Client: The target is a VRR-NUC domain-containing protein, with this sequence: MSESKLQKKILDWLKENGCWVFKTVVCNRSGIPDVIGCTPKGRLFGIEVKYGSNKASQLQEYNLREIAKRGGIAILAYDLETVKKEISNE

The starting nanobody, numbered sequentially along its chain, is: QVQLQESGGGLVQAGGSLRLSCAASGSPISLLITTWYRQAPGKQREWVATMFRGGSTNYASSVEGRFTLSRDNAKNTVYLQMNSLKPEDTAVYYCNLIRGGNEYWGQGTQVTVSS

Structure prediction before any mutation:
């Protein structure tokens, strides 16, 4: 398993479950979550995908907290199950 | 309403250890994003560590390897274990909780590391 394979599984699951979602590539701000979207109920989410012992940078962590402070769903995910749980509890 | 109480600060010699507690009420701690910040006199408040709702943790480079977050759901408390303390770790430590777009701050607990 790799980080990119995990990210693909997460994107696929989100699409299969009614989310509008995309992978970020180039943004005018640094440390934006890898995966941005909204749930069928219109709630914004940002997901930073990591694998193994890799860590989110300080800026990535900051951006996740900024999303959460505004009522969005902020996820630091090392597996698909975390994403399923957090999105389904929406 | 979510509320929190910090504890565990104090005076310790360099190389020593302390465990800070952030005890929450009004929400299960597993539904909260818990962040520790610290602020030394005359300096900007700095991020120390975060525990996300799923249990994932992340640390500032200045404390990684020395500080460890853990969570006890039965006591509704997040702990910050601080080992190998240095004089530069001296600060007021603040616990911050985020739930559903709301942010909650503690009053802070003083940590003083003497050389």
């Amino acid at each position: 398993m790799s980080e990119s394979k995990l990210q693909k599984k997460i994107l696929d699951w989100l699409k299969e479950n009614g989310c509008w979602v995309f992978k970020t590539v180039v943004c005018n701000r640094s440390g934006i979550p890898d995966v941005i979207g909204c749930t069928p109920k219109g709630r914004l989410f940002g997901i930073e995908v990591k694998y193994g012992s890799n860590k989110a940078s300080q800026l990535q962590e900051y951006n996740l907290r900024e999303i959460a402070k505004r009522g969005g769903i902020a996820i630091l995910a090392y597996d698909l199950e975390t994403v399923k749980k957090e999105i389904s509890n929406e | 309403q979510v509320q929190l109480q910090e504890s565990g600060g104090g005076l310790v010699q360099a190389g020593g250890s302390l465990r800070l507690s952030c005890a929450a009420s009004g929400s299960p701690i597993s539904l909260l994003i818990t962040t520790w910040y610290r602020q030394a006199p005359g300096k900007q408040r700095e991020w120390v560590a975060t525990m996300f709702r799923g249990g994932s943790t992340n640390y500032a480079s200045s404390v990684e390897g020395r500080f460890t977050l853990s969570r006890d759901n039965a006591k509704n408390t997040v702990y910050l274990q601080m080992n190998s303390l240095k004089p530069e770790d001296t600060a007021v430590y603040y616990c911050n909780l985020i739930r559903g777009g709301n942010e909650y701050w503690g009053q802070g607990t003083q940590v003083t590391v003497s050389s």

Consultant: Every structure and outcome here is computed, and none has been confirmed by experiment.

Client: The first step puts isoleucine in place of Arg53 and serine in place of Asn58, both in the binder's CDR2. Arg53 forms a salt bridge with target Glu86, and Asn58 hydrogen-bonds to the backbone of target Ala56. What happens?

Consultant: Predicted affinity is essentially unchanged, so the start remains the parent sequence. Ile53 still rests against Glu86, while Ser58 only grazes the target. Both polar links may be dispensable here, or the mutations may offset each other.

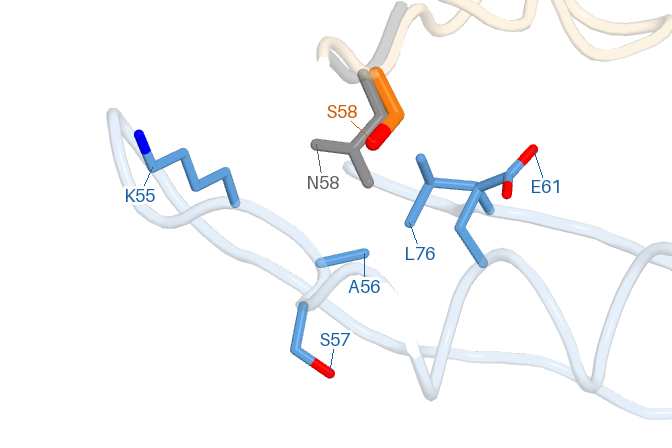
Serine in place of Asn58 near target Ala56, Glu61 and Leu76, with the old side chain gray, the new one orange and target residues blue. Each close-up shows one of several predicted models, with close polar atoms joined by dashes; a bond that most other predictions lack is treated as absent in the text.

Client: What about phenylalanine in place of Ser56? This CDR2 serine hydrogen-bonds to the backbone of target Leu76 and lies against Leu76 and Tyr78.

Consultant: That variant scores below the parent sequence. The ring touches both residues and reaches target Thr82, but it has no hydroxyl. The added surface apparently cannot repay the lost hydrogen bond.

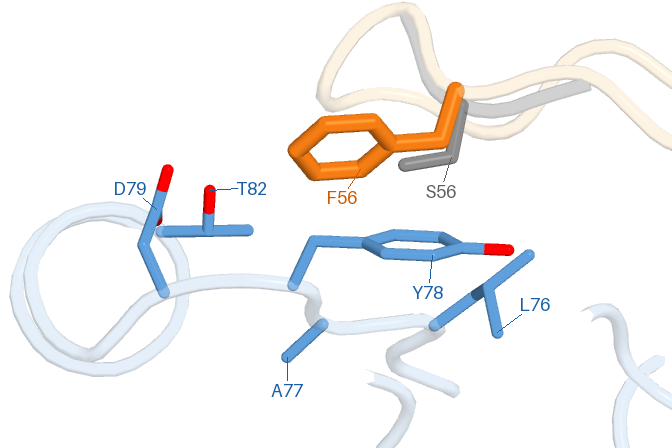
Phenylalanine in place of Ser56, with target Leu76, Tyr78 and Thr82.

Client: And lysine in place of Ser56, at that same contact with the target's Leu76 backbone?

Consultant: It is expected to be a much weaker binder, and no reliable bound arrangement emerges. A long, charged side chain probably cannot reproduce serine's close approach to the strand.

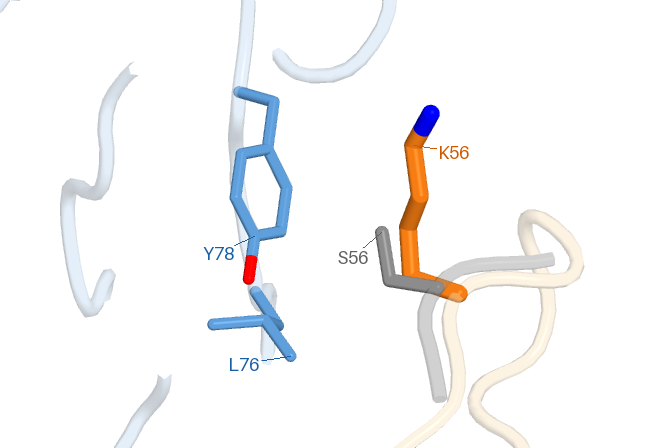
Lysine in place of Ser56, with target Leu76 and Tyr78.

Client: Thr50, also in CDR2, sits against target Glu61 and hydrogen-bonds to it. How does asparagine in place of Thr50 fare?

Consultant: Predicted affinity decreases sharply, and the binder's placement becomes uncertain. Asparagine can donate hydrogen bonds too, but its amide has a different reach and shape, so polarity alone seems insufficient.

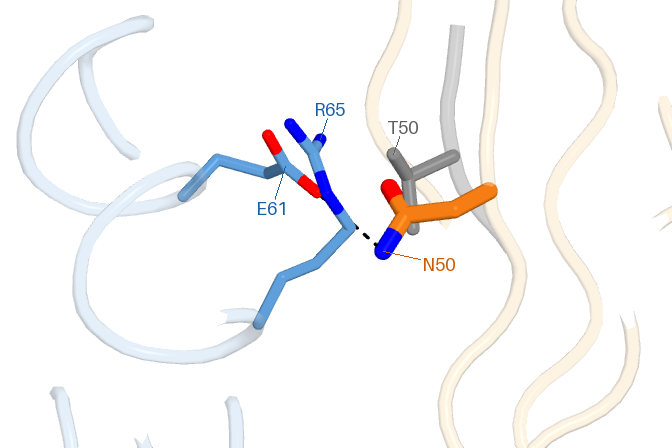
Asparagine in place of Thr50, with target Glu61 and Arg65.

Client: Next is alanine in place of Gly54, a CDR2 residue that just brushes target Glu86.

Consultant: This design is predicted to bind more tightly and becomes the parent sequence. Ala54 nestles against Glu86 and hydrogen-bonds to it through its own backbone. Binder Arg53 gains a hydrogen bond to the Glu86 backbone and binder Phe52 reaches target Ala74, though Ser56 loses touch with target Tyr78. The methyl group may fill a gap and steady the loop against this helix.

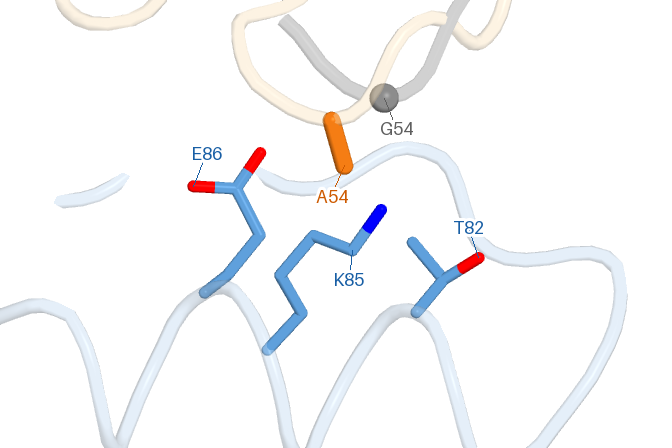
Alanine in place of Gly54, with target Thr82, Lys85 and Glu86.

Client: What does glycine in place of Tyr59 do? That tyrosine, at the end of CDR2, has no lasting contact with the target.

Consultant: It scores level with the parent sequence and is not kept. Gly59 makes no steady contact either, and the binder's framework residue Glu64 stops packing against target Lys55. Neither the ring nor that packing appears essential to the modelled interface.

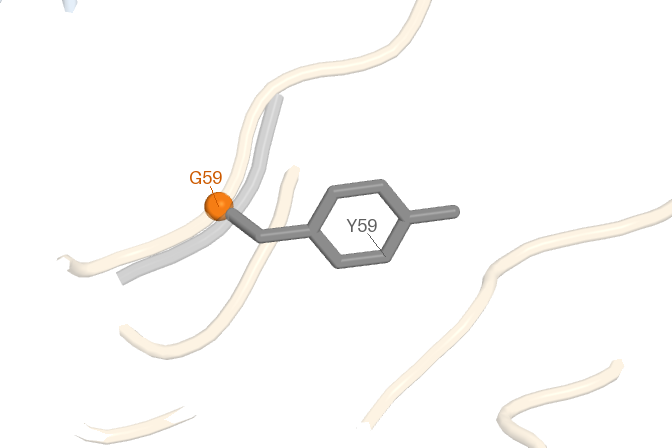
Glycine in place of Tyr59, with no target residue near enough to draw.

Client: Back at the threonine that hydrogen-bonds to target Glu61, what about tyrosine in place of Thr50?

Consultant: The variant is predicted to bind far more weakly, with no trustworthy model of the complex. Tyrosine offers a hydroxyl, but at the end of a large ring, probably too far out for the space beside Glu61.

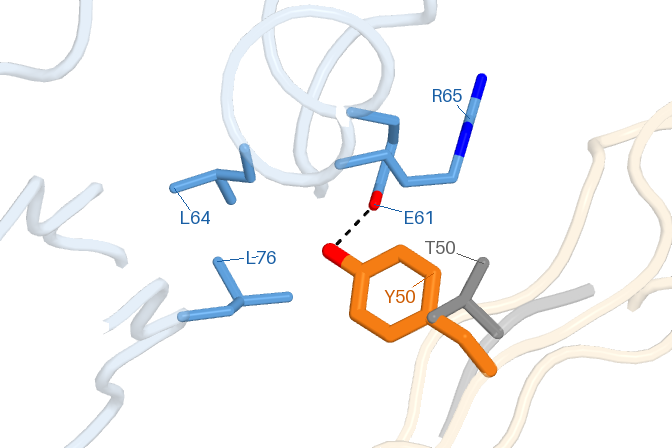
Tyrosine in place of Thr50, with target Glu61, Leu64, Arg65 and Leu76.

Client: In CDR3, the backbone of Gly101 hydrogen-bonds to the backbone of target Ala68. Suppose we have threonine in place of Gly101.

Consultant: Predicted affinity decreases. Thr101 leans on target Arg70, and the backbone hydrogen bond is gone. Glycine can adopt backbone angles that other residues find difficult, which may let this loop approach the end of the target's helix.

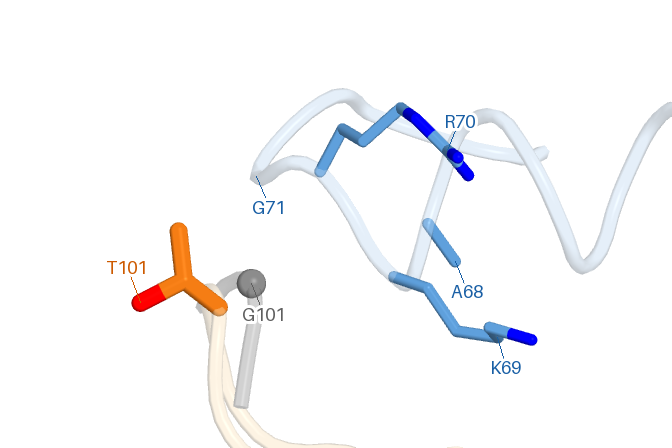
Threonine in place of Gly101, with target Ala68, Lys69, Arg70 and Gly71.

Client: How about histidine in place of Arg53? The arginine now forms salt bridges with target Glu86 and Glu90 and hydrogen-bonds to the Glu86 backbone, though it lies near the like charge of target Arg43.

Consultant: That scores far below the parent sequence. His53 still touches and hydrogen-bonds to Glu86, but the salt bridges disappear, and binder Phe52 loses target Ala74. Lost charge may contribute, yet isoleucine was tolerated here alongside Ser58, before Ala54 arrived. The ring may also fit poorly and shift the loop.

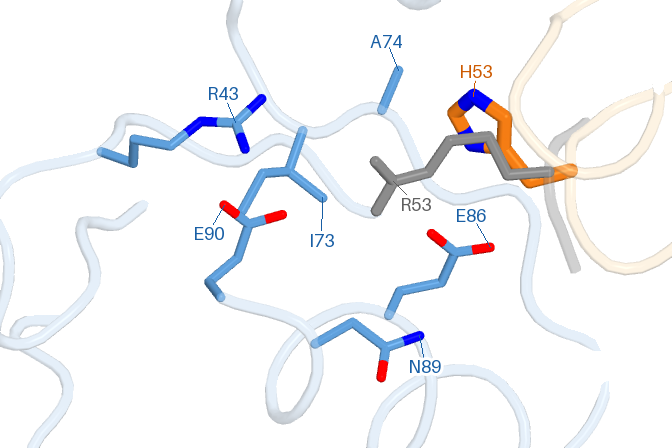
Histidine in place of Arg53, with target Arg43, Glu86 and Glu90.

Client: Ile98 in CDR3 packs against target Ala68 and Lys69. What follows from proline in place of Ile98?

Consultant: Expect a much weaker binder. Pro98 touches both residues and target Arg65 as well, while binder Glu64 comes away from target Lys55. These contacts hardly explain so large a drop. Proline's rigid backbone and missing amide hydrogen could distort CDR3.

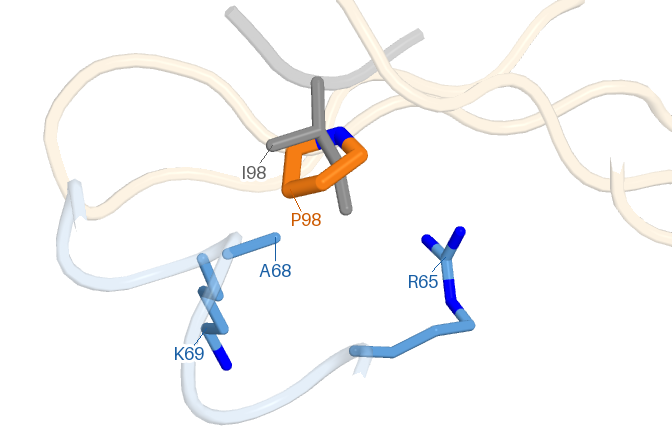
Proline in place of Ile98, with target Arg65, Ala68 and Lys69.

Client: Now take isoleucine in place of Leu32 together with alanine in place of Asn58. Leu32, in CDR1, has no steady target contact. Asn58 currently hydrogen-bonds to target Glu61 and the Ala56 backbone, and rests on target Leu76.

Consultant: Predicted affinity increases, and both mutations enter the parent sequence. Ile32 stays off the target, Ala58 only skims it, and the binder's framework Trp47 gains a hydrogen bond to Glu61. A smaller residue at 58 may let Trp47 engage that glutamate, but neither mutation can be credited separately.

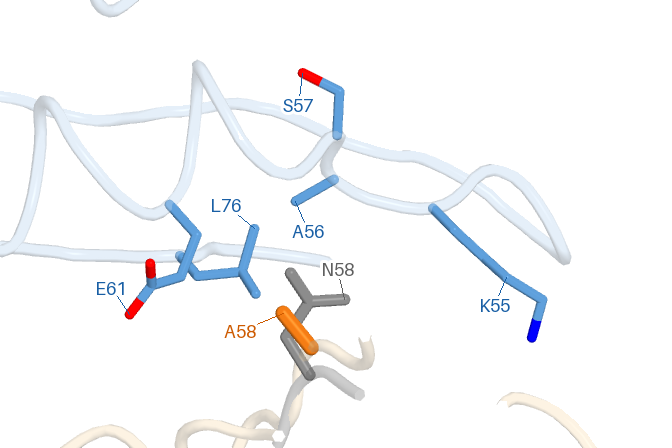
Alanine in place of Asn58, with target Ala56, Glu61 and Leu76.

Client: Then comes methionine in place of Ser56, with aspartate in place of Ile98. Ser56 holds the target's Leu76 backbone, and Ile98 now lies against target Arg65, Ala68 and Lys69.

Consultant: The pair is predicted to bind much more weakly, and the complex cannot be modelled with confidence. Methionine removes the hydroxyl, while aspartate replaces a hydrophobic contact. Although Arg65 and Lys69 are positive, their long carbon chains may prefer a nonpolar neighbor. Either mutation could be responsible.

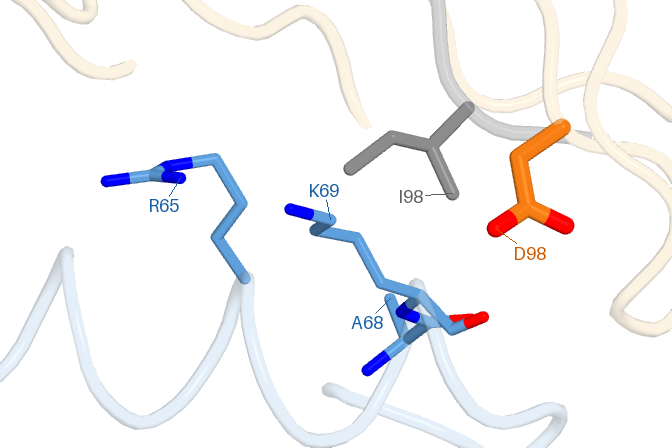
Aspartate in place of Ile98, with target Arg65, Ala68 and Lys69.

Client: What about leucine in place of Ile33? This CDR1 residue makes only glancing contact with target Ala68 and Ala74.

Consultant: It scores above the parent sequence and takes over that role. Leu33 packs against target Arg65, although binder Phe52 gives up its contact with target Glu61. Leucine branches farther from the backbone than isoleucine, which plausibly brings its tip against the arginine.

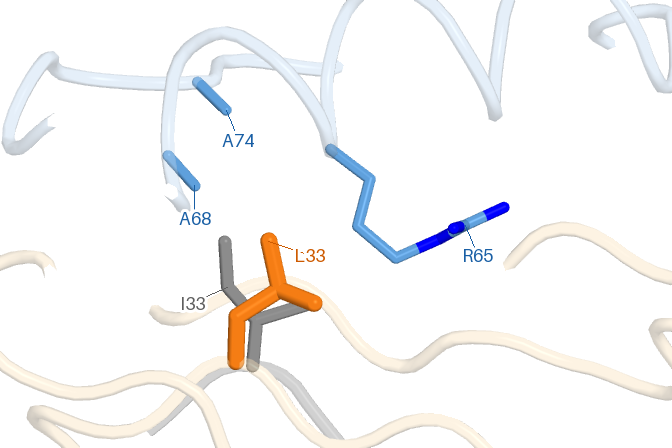
Leucine in place of Ile33, with target Arg65, Ala68 and Ala74.

Client: Consider tryptophan in place of Ser56 and tyrosine in place of Glu103. The serine still hydrogen-bonds to target Leu76, and Glu103, in CDR3, forms a salt bridge with target Lys69.

Consultant: Predicted affinity decreases steeply, with no dependable binding geometry. Tryptophan is very bulky for a close backbone contact, and tyrosine cannot supply a negative charge. The earlier results at 56 could account for the loss, so the value of Glu103 remains unsettled.

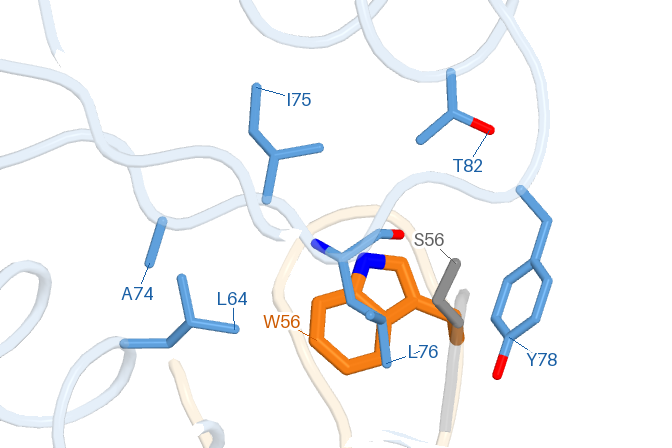
Tryptophan in place of Ser56, with target Leu76, Tyr78 and Thr82.

Client: How do histidine in place of Thr57 and serine in place of Gly101 fare together? Thr57, in CDR2, grazes target Leu76, and Gly101 now only skirts the target from Ala68 to Gly71.

Consultant: The design is expected to be a weaker binder. Both new residues keep the same faint contacts, which leaves the decline unexplained. A preference for glycine at 101 would fit the threonine result, but His57 may contribute.

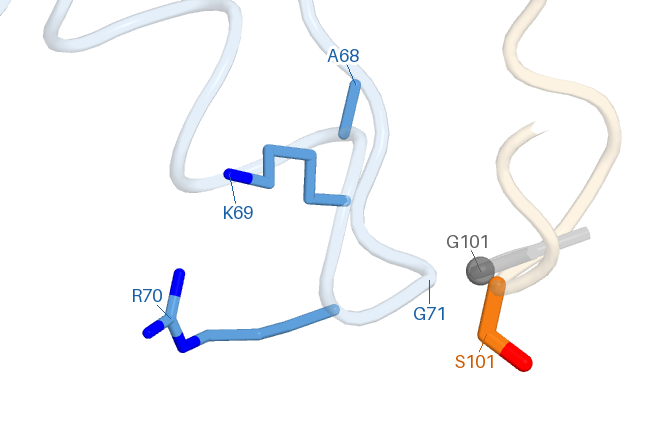
Serine in place of Gly101, with target Ala68, Lys69, Arg70 and Gly71.

Client: And leucine in place of Thr50, whose hydroxyl still bonds to target Glu61?

Consultant: It scores far below the parent sequence, despite added contacts. Leu50 packs against Glu61 and target Arg65, binder Thr35 and Tyr37 engage Arg65 further, and binder Phe52 reaches target Ile75. The hydrogen bond from position 50 is lost, however. Taken with asparagine and tyrosine, this suggests that the site needs a compact residue with a well-placed hydroxyl.

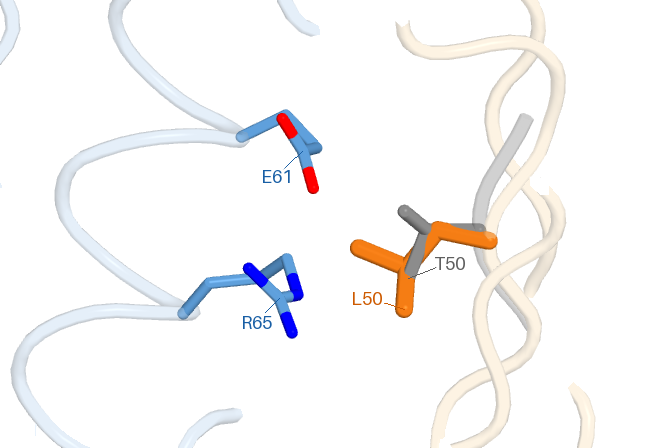
Leucine in place of Thr50, with target Glu61 and Arg65.

Client: Phe52 in CDR2 covers target Leu64, Ala74 and Leu76. What happens with leucine in place of Phe52?

Consultant: The variant is predicted to bind far more weakly, and its position on the target is uncertain. Leucine is hydrophobic too, but it probably cannot span this nonpolar patch as the broad, flat ring does.

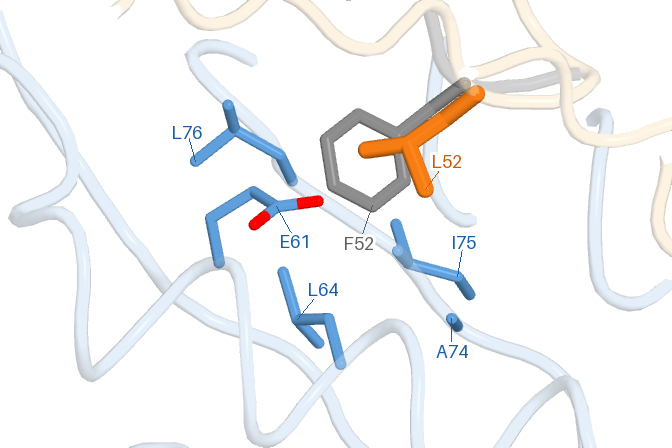
Leucine in place of Phe52, with target Leu64, Ala74 and Leu76.

Client: What about methionine in place of Ala54, which touches target Glu86 and hydrogen-bonds to it through the binder's backbone?

Consultant: Predicted affinity stays about the same, so alanine is retained. Met54 stretches across target Thr82, Lys85 and Glu86, but the backbone hydrogen bond is absent. There seems to be room here, with the extra packing perhaps balancing that loss.

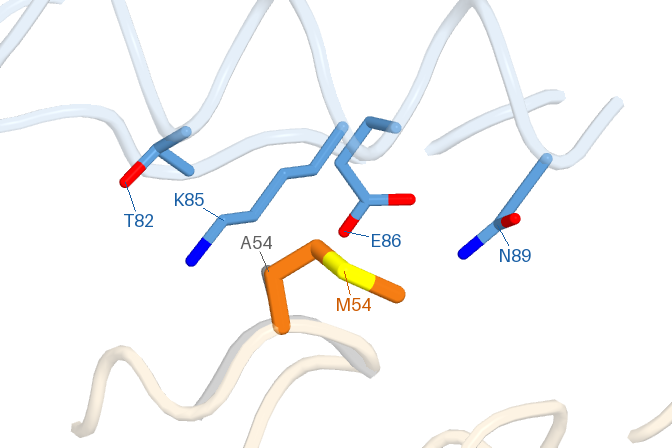
Methionine in place of Ala54, with target Thr82, Lys85 and Glu86.

Client: Which design is best overall?

Consultant: The one with isoleucine in place of Leu32, leucine in place of Ile33, alanine in place of Gly54 and alanine in place of Asn58. It is predicted to bind much more tightly than the start, and its interface is modelled with confidence.

Its sequence is: QVQLQESGGGLVQAGGSLRLSCAASGSPISLILTTWYRQAPGKQREWVATMFRAGSTAYASSVEGRFTLSRDNAKNTVYLQMNSLKPEDTAVYYCNLIRGGNEYWGQGTQVTVSS

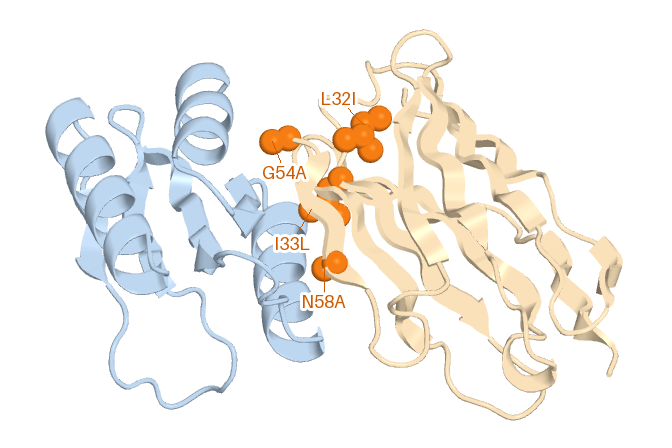
The whole final complex, with the target pale blue, the binder pale orange and the side chains that differ from the start as orange spheres.

Client: So what does this target want from a binder?

Consultant: The predictions favor a closely fitted CDR2. Binder Phe52 supplies an aromatic ring for the patch of target Leu64, Ala74 and Leu76. Small hydroxyl residues flank it, with Thr50 bonding to target Glu61 and Ser56 to the Leu76 backbone. At target Glu86, they favor alanine over glycine at binder position 54, with methionine tolerated, and arginine over histidine at 53.

Along the target helix bearing Arg65, Ala68 and Lys69, they favor hydrophobic packing from binder Leu33 and Ile98, with glycine kept at 101. Ala58 is favored together with Ile32, though their separate effects are unknown. The binder's Trp47 and Tyr37 hydrogen-bond to target Glu61 and Arg65, and its Glu64 and Glu103 pair with target Lys55 and Lys69, but none of these binder residues is tested alone.

The predictions argue against larger side chains at binder positions 50 and 56, a smaller aliphatic one at 52 and proline at 98. They favor small adjustments of shape at the edges, with the central ring and its neighboring hydroxyls left intact.